The starting design is a nanobody that lies against the β-strands of a WYL domain-containing protein from an unclassified Geomicrobium. All structures and binding outcomes described here come from computation, not measurement.

Target, possibly one domain of the protein: MLYALRQSLEKRRRVQIIYQAKSGKLTQRDVTVYRLNDVDVIVWCHMKGAVRTLKQTNILAVEDTRSSTS

Starting binder, numbered sequentially rather than by an antibody scheme: QVQLQESGGGLVQAGGSLRLSCAASGQTDSIAYVGWFRQAPGKEREFVALINWRSGRAYYADSVQGRFTISRDNAETTVYLQMNSLKPEDTAVYYCAALAVDYYGRRPPETYWGQGTQVTVSS

Predicted complex (target, then binder):
């Protein structure tokens, strides 16, 4: 998990994550990682065109997937 | 409109095994991921495992890594959770969840939940 996020950060690769929101709802997000903290991940959300701060513990899956999934 | 039905729960001694099933019906061609979550009394629902519907790639919570295996039936729309080396702390209601995605973007992604199946691991 953390390896894939670091690869996104270092190589500026777009990745698809499955993120569990506070409500418990599962969300699929296309992001590029800008920064990794101890507990947070700061990402560019491609679908929203905005920066988001995500909790690392709520990231369930990280895949290097292309446009076919977005 | 996806319906999920869990089965396979029960009582088992520590060190034992159980296999849970999640049967999906309805508009299953929109499913992108299926997963298992669990909730013990007085605790928040926690992630257990997730499978990418098309690729079969699996993801696991650290607490179950190496003990649990999520898989998909090739011929059916059924997802399994094989639970080995069970511990009393695995006791919970296990829920199946599906993330459905409209390929053409005509509607937002939707999360569907099953009703849950009880797993009890005795010491």
């Amino acid at each position: 998990m953390l390896y894939a996020l670091r690869q996104s950060l270092e190589k500026r690769r777009r990745v698809q994550i499955i993120y569990q929101a506070k409500s418990g709802k599962l969300t699929q997000r296309d992001v590029t990682v800008y920064r990794l903290n101890d507990v947070d991940v700061i990402v560019w959300c491609h679908m929203k065109g905005a920066v988001r701060t995500l909790k690392q513990t709520n990231i369930l899956a990280v895949e290097d997937t292309r446009s076919s999934t977005s | 409109q996806v319906q999920l039905q869990e089965s396979g729960g029960g009582l088992v001694q520590a060190g034992g095994s159980l296999r849970l099933s999640c049967a999906a019906s309805g508009q299953t061609d929109s499913i992108a991921y299926v997963g298992w979550f669990r909730q013990a009394p007085g605790k928040e629902r926690e992630f257990v495992a997730l499978i990418n519907w098309r690729s079969g790639r699996a993801y696991y919570a650290d607490s179950v890594q190496g003990r649990f295996t999520i898989s998909r039936d090739n011929a059916e729309t059924t997802v399994y959770l094989q639970m080995n080396s069970l511990k009393p702390e695995d006791t919970a209601v296990y829920y199946c969840a599906a993330l459905a995605v409209d390929y053409y973007g005509r509607r937002p992604p939707e999360t569907y939940w099953g009703q849950g199946t009880q797993v009890t691991v005795s010491s």

The binder's framework residues Phe37 and Phe47, with Leu50 of CDR2, cover a hydrophobic patch formed by target Ile18, Leu26 and Leu60. Tyr33 of CDR1 and Asn52 and Tyr59 of CDR2 hydrogen-bond to target Glu63, while Leu99 and Thr111 of CDR3 meet target Leu26. Each candidate carries mutations in the binder and is compared with the parent, the best design up to that point.

The first candidate combines Ala97Lys and Leu99Ala in CDR3. Ala97 has no stable contact, while Leu99 rests on target Leu26. The modelled interface deteriorates sharply, and no reliable pose emerges. Lost hydrophobic bulk, an awkward new charge or both could be responsible.

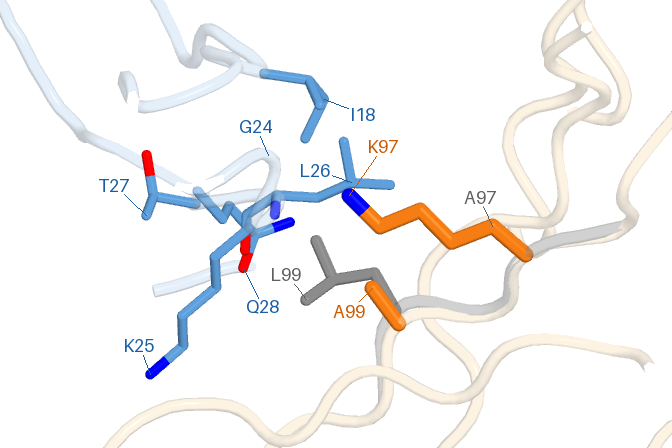
Leu99Ala and Ala97Lys laid onto the parent's pose near target Ile18 and Leu26, with old side chains gray, new ones orange and target residues blue. Throughout, dashed lines are the polar contacts of just the one model drawn; the text follows the consensus of the predictions, so the two can differ.

Leu50Phe enlarges a residue lying against target Ile18 and Leu60, and Pro109Gly replaces a CDR3 proline that grazes target Lys25. Predicted affinity decreases. Phe50 additionally reaches target Leu26, so more contact is not enough; the ring may crowd the patch, or glycine may loosen the loop.

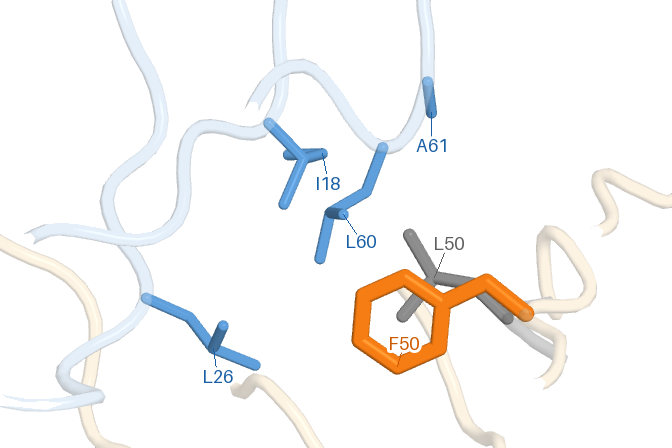
Leu50Phe beside target Ile18, Leu26 and Leu60.

Arg107Lys alters a CDR3 residue with no lasting contact, and Pro109Asp revisits the proline near target Lys25. This candidate is predicted to bind better and becomes the parent. Asp109 hydrogen-bonds to the backbone of target Gln28, while binder Leu99 gains target Ile18 and binder Val101 gains target Gln28. Lys107 stays clear, so the new bond is the likelier cause, perhaps by seating CDR3 along the strand.

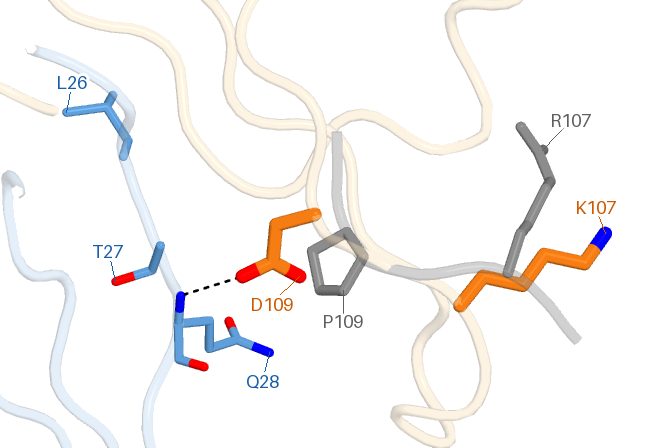
Pro109Asp and Arg107Lys with target Leu26, Thr27 and Gln28.

Tyr59Lys, Val101His, Asp109Trp and Thr111Trp come together. Tyr59 hydrogen-bonds to target Glu63 and the Val62 backbone, Val101 touches target Gln28, and Asp109 and Thr111 bond to the backbone of target Gln28 and Leu26, respectively. The set is predicted to be severely damaging. No dependable pose remains, possibly because the tryptophans cannot fit where small residues approach the strand.

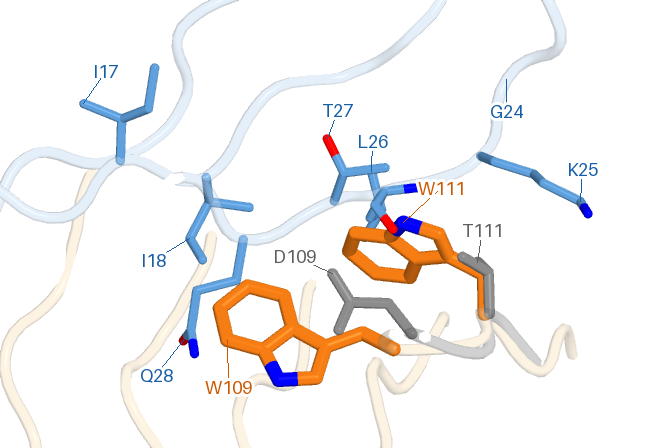
Asp109Trp and Thr111Trp laid onto the parent's pose along target Gly24 to Gln28.

Leu50Met changes the contact with target Ile18 and Leu60, and Thr111Ile changes the residue that both touches and hydrogen-bonds to target Leu26. Predicted affinity decreases steeply, and the binder cannot be placed with confidence. Although both mutations look mild, isoleucine lacks threonine's hydroxyl and methionine is more flexible than leucine; either could matter.

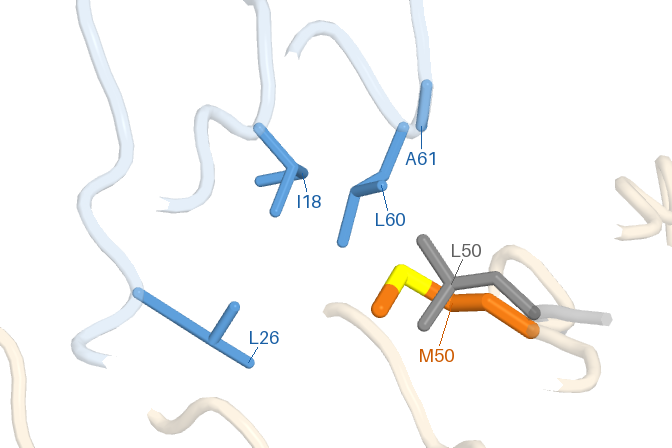
Leu50Met among target Ile18, Leu26 and Leu60.

Ala58Pro in CDR2 and Tyr103Arg in CDR3 affect residues with no persistent target contact. The modelled interface improves, and both are carried forward. Neither new residue engages the target, although binder Leu99 now also reaches target Thr27. The contacts explain little, but proline may stiffen CDR2.

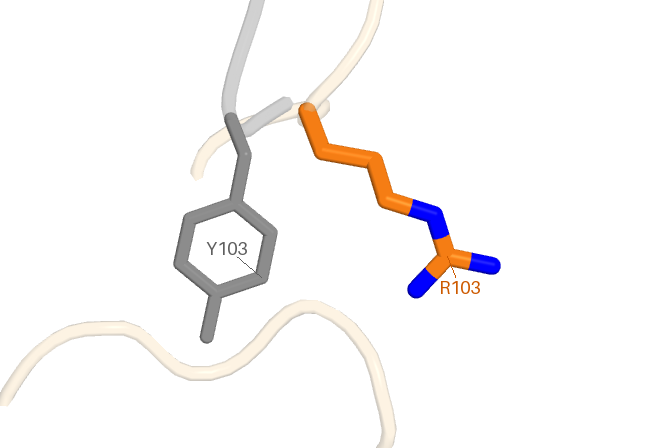
Tyr103Arg, with no target residue close enough to draw.

Tyr33Asn shortens a residue that lies on target Ile18 and bonds to Glu63, and Val101Arg lengthens one touching target Gln28. The pair is predicted to diminish binding greatly. Asn33 keeps its Ile18 contact but bonds to target Gln28 instead of Glu63, and Arg101 stays against Gln28. Losing tyrosine's ring and its reach to the glutamate is a plausible cost.

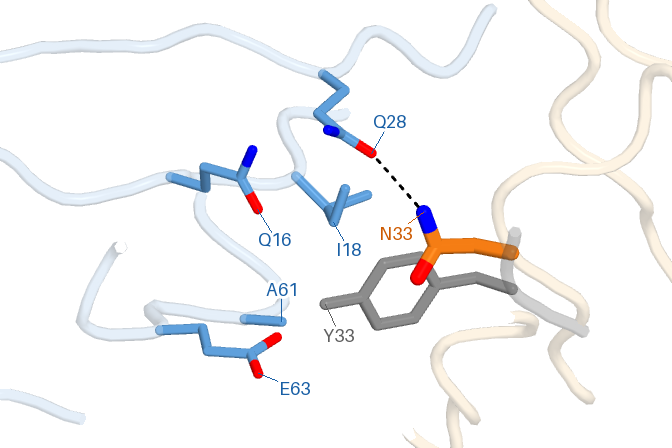
Tyr33Asn with target Ile18, Gln28 and Glu63.

Gly56Leu in CDR2 and Tyr104Asn in CDR3 replace residues that do not regularly meet the target. They are predicted to be tolerated, with essentially no change, and the parent is kept. The new side chains also remain outside the interface, which probably explains the indifference.

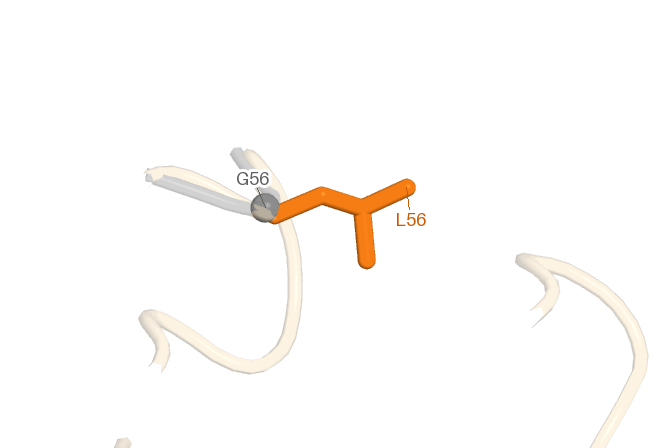
Gly56Leu, with no target residue within drawing range.

The next candidate carries Arg57Trp, Leu99Met, Val101His and Asp109Leu. In the parent, Arg57 brushes target Val62 and Glu63, Leu99 spans target Ile18, Leu26 and Thr27, Val101 touches target Gln28, and Asp109 bonds to that residue's backbone. It is predicted to bind worse. Met99 keeps leucine's partners, but Trp57 and His101 make no stable contact, and positions 109 and 111 both lose their hydrogen bonds to the target backbone. A looser hold on the strand may be the cause.

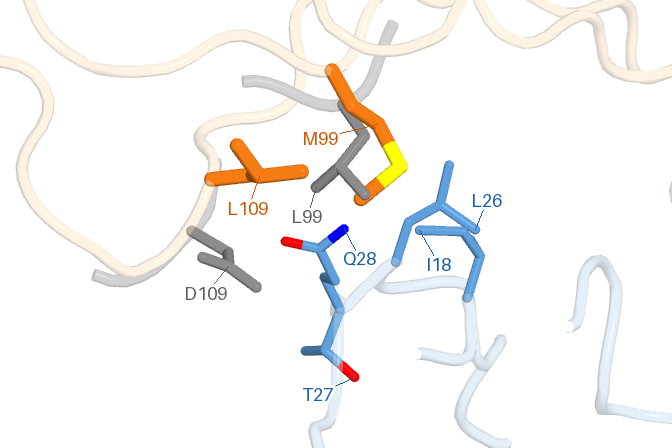
Leu99Met and Asp109Leu beside target Ile18, Leu26, Thr27 and Gln28.

Val101Asn and Thr111Glu add polarity where the binder leans on target Gln28 and Leu26. The modelled interface deteriorates markedly. Asn101 hydrogen-bonds to target Gln28, and Glu111 keeps the backbone bond but shifts its packing from target Leu26 to Lys25. The new polar contact apparently does not repay the lost nonpolar ones.

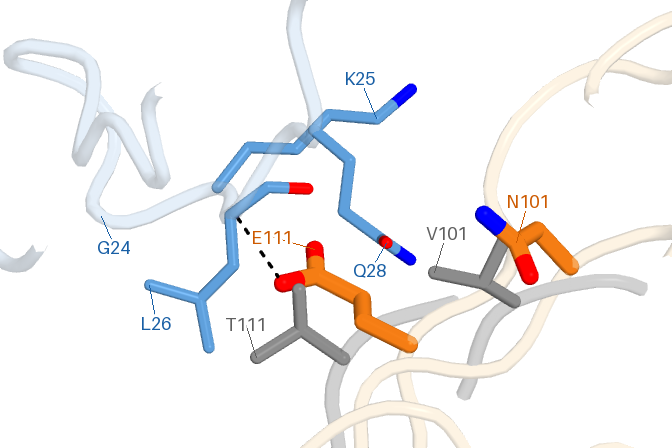
Thr111Glu and Val101Asn near target Lys25, Leu26 and Gln28.

Ala32Thr, Tyr33Phe, Asn52His and Asp109Tyr follow. Ala32 skims target Gln28, Tyr33 and Asn52 bond to target Glu63, and Asp109 bonds to the target Gln28 backbone. Predicted affinity decreases. Phe33 and His52 touch Glu63 without hydrogen-bonding, though binder Arg57 gains a salt bridge to it. Tyr109 bonds to the target Leu26 backbone, while binder Thr111 ceases to. The lost bonds probably outweigh the replacements.

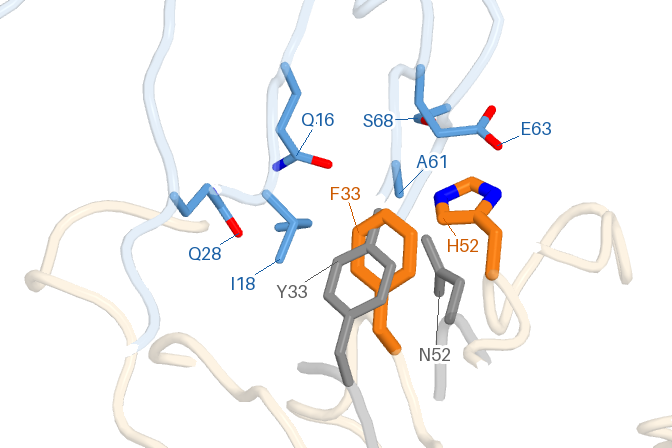
Tyr33Phe and Asn52His with target Ile18, Ala61 and Glu63.

Leu99Ile reshapes the residue over target Ile18, Leu26 and Thr27, while Asp109Trp replaces the partner of the target Gln28 backbone. The candidate is predicted to bind much worse. Ile99 no longer reaches Thr27, Trp109 lies along the strand without a hydrogen bond, and binder Val101 loses Gln28. Bulk seems a poor substitute for aspartate's bond, though isoleucine's branching may contribute.

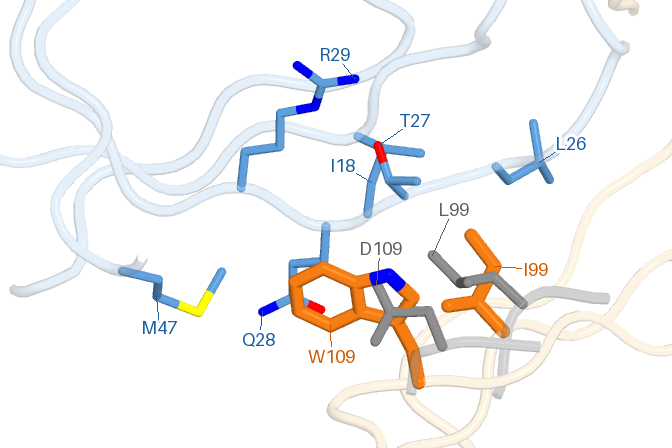
Asp109Trp and Leu99Ile with target Ile18, Leu26, Thr27 and Gln28.

Pro58Ala and Pro108Gly remove prolines from CDR2 and CDR3, neither in regular contact with the target. Together they are predicted to diminish binding. The replacements make no contacts either, but binder Leu99 loses target Thr27, the contact that arrived alongside Pro58. The prolines may help by holding the loops in shape.

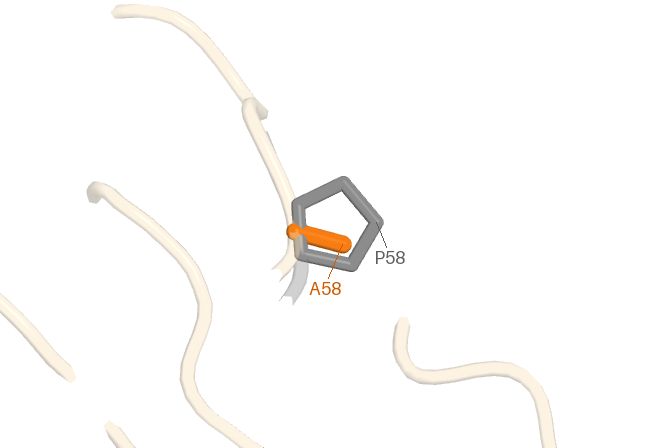
Pro58Ala, with no target residue near enough to show.

Ser30Arg, Gly56Leu and Gly105Arg, at sites without stable contacts, accompany Tyr59Phe, whose tyrosine covers target Ala61 and bonds to Glu63 and the Val62 backbone. The combination is predicted to be advantageous and becomes the parent. Arg105 hydrogen-bonds to target Gln28, including its backbone, and lies against target Met47. Phe59 gives up the hydrogen bonds but still covers Ala61 and Glu63, and binder Arg57 forms a salt bridge with Glu63. Arg30 and Leu56 stay clear, so the contacts of Arg105 and Arg57 are the likeliest source of the gain.

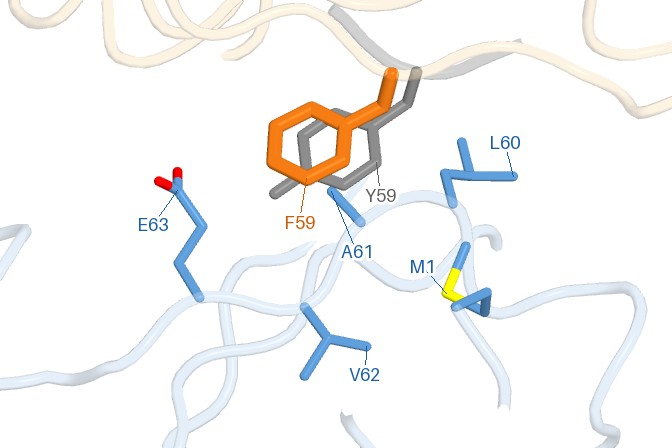
Tyr59Phe beside target Ala61, Val62 and Glu63.

Arg30Ser, Asn52Arg, Arg54Ser and Leu99Ala are made together. Arg30 is outside the interface, Asn52 bonds to target Glu63, Arg54 grazes target Ser70, and Leu99 spans target Ile18, Leu26 and Thr27. The modelled interface deteriorates. Arg52 bonds instead to target Gln16, Gln28 and Thr69, Ser54 also bonds to Thr69, and Ala99 reaches only Leu26. These polar additions seem unable to offset the lost Glu63 bond and hydrophobic cover.

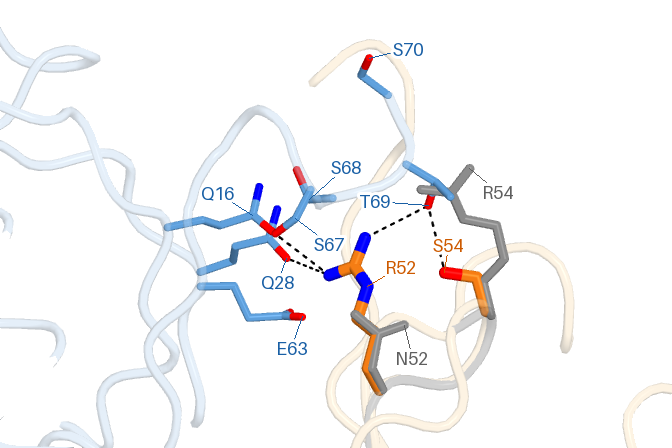
Asn52Arg and Arg54Ser with target Gln16, Gln28, Glu63 and Thr69.

In CDR2, Ser55Thr changes a residue at the fringe of target Glu63, and Arg57Asp changes its salt-bridge partner. The result is predicted to bind worse. Thr55 remains marginal, whereas Asp57 sets a negative charge near the glutamate, making repulsion a likely cause. Binder Arg105 also loses target Met47 and the Gln28 backbone.

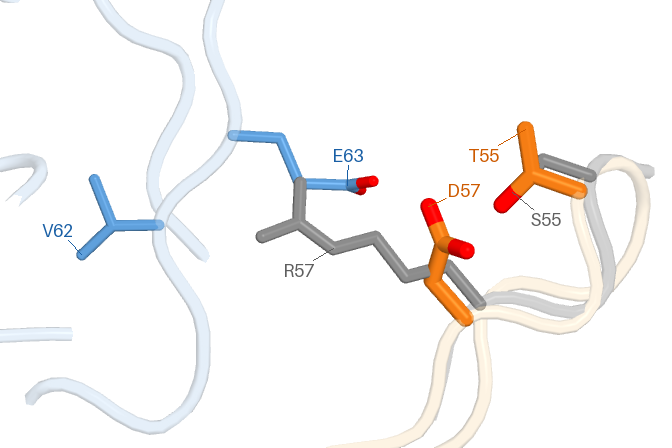
Arg57Asp and Ser55Thr near target Val62 and Glu63.

Phe59Leu replaces the ring over target Ala61 and Glu63, and Arg105Leu replaces the residue engaging target Gln28 and Met47. Predicted affinity decreases drastically, leaving no trustworthy pose. Leucine offers neither a flat aromatic face nor arginine's hydrogen-bonding tip. Since earlier parents sit well with glycine at 105, the lost ring may matter particularly.

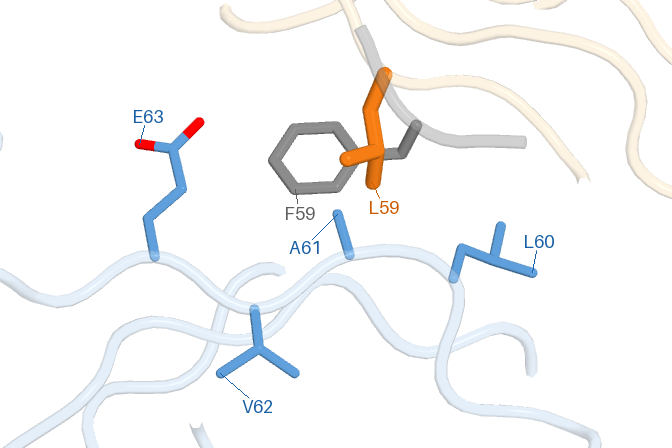
Phe59Leu beside target Ala61 and Glu63.

Leu99Arg and Thr111Ile alter the binder's CDR3 contacts with target Leu26, including threonine's backbone bond and leucine's reach to Ile18 and Thr27. They are predicted to be highly damaging, and the placement becomes uncertain. A charge on the hydrophobic patch is probably costly, and Thr111Ile also appeared in an earlier candidate that lost its pose.

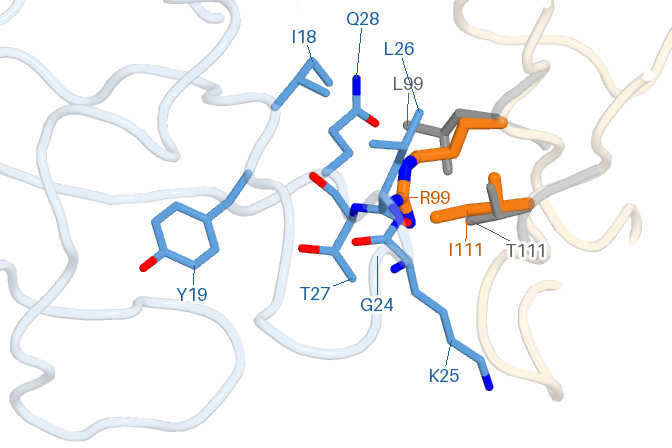
Leu99Arg and Thr111Ile laid onto the parent's pose near target Ile18, Leu26 and Thr27.

Asn52Tyr, Arg54His, Leu99Phe and Arg105Trp introduce rings at residues that meet, respectively, target Glu63, the edge of Ser70, the Ile18 and Leu26 patch, and Gln28 and Met47. The modelled interface deteriorates badly. No credible pose is found; crowding and lost hydrogen bonds are plausible, but no single mutation can be blamed.

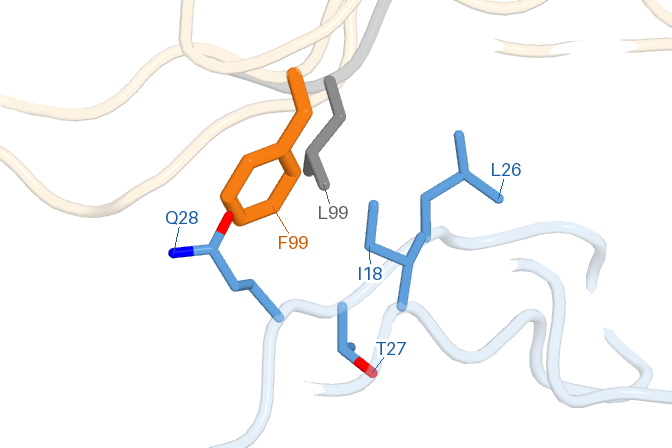
Leu99Phe with target Ile18, Leu26, Thr27 and Gln28.

The best design overall carries Ser30Arg, Gly56Leu, Ala58Pro, Tyr59Phe, Tyr103Arg, Gly105Arg, Arg107Lys and Pro109Asp. It is predicted to bind far better than the starting design, with a confidently modelled interface.

Final binder: QVQLQESGGGLVQAGGSLRLSCAASGQTDRIAYVGWFRQAPGKEREFVALINWRSLRPFYADSVQGRFTISRDNAETTVYLQMNSLKPEDTAVYYCAALAVDRYRRKPDETYWGQGTQVTVSS

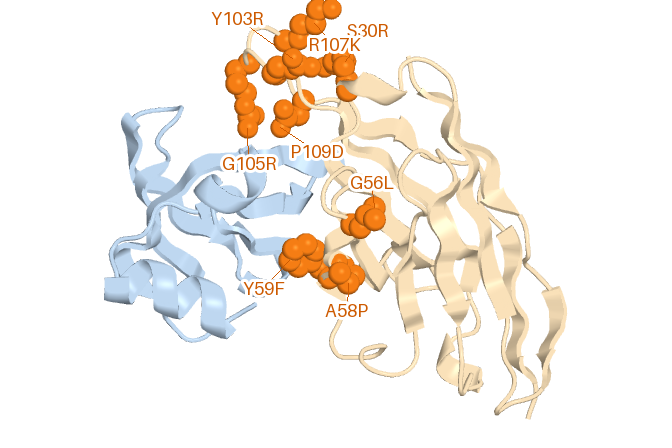
The whole final complex, with the target pale blue, the binder pale orange and side chains that differ from the start as orange spheres.

Because mutations came in groups, the preferences at individual positions are inferences. The predictions favor covering target Ile18, Leu26 and Leu60 with the binder's Phe37, Phe47, Leu50 and Leu99; every candidate that replaced either leucine fared worse. Along the target strand from Leu26 to Gln28, they favor small hydrogen-bonding residues, Asp109 and Thr111, with Arg105 reaching target Gln28 and Met47. Around target Glu63, they favor hydrogen-bond donors at binder positions 33 and 52, a positive charge at 57 and an aromatic ring at 59, whose hydroxyl appears dispensable. Prolines at 58 and 108 may support these contacts indirectly. The predictions disfavor acid near target Glu63, charge on the hydrophobic patch, bulky residues at binder positions 109 and 111, and giving up hydrophobic cover for extra polar contacts.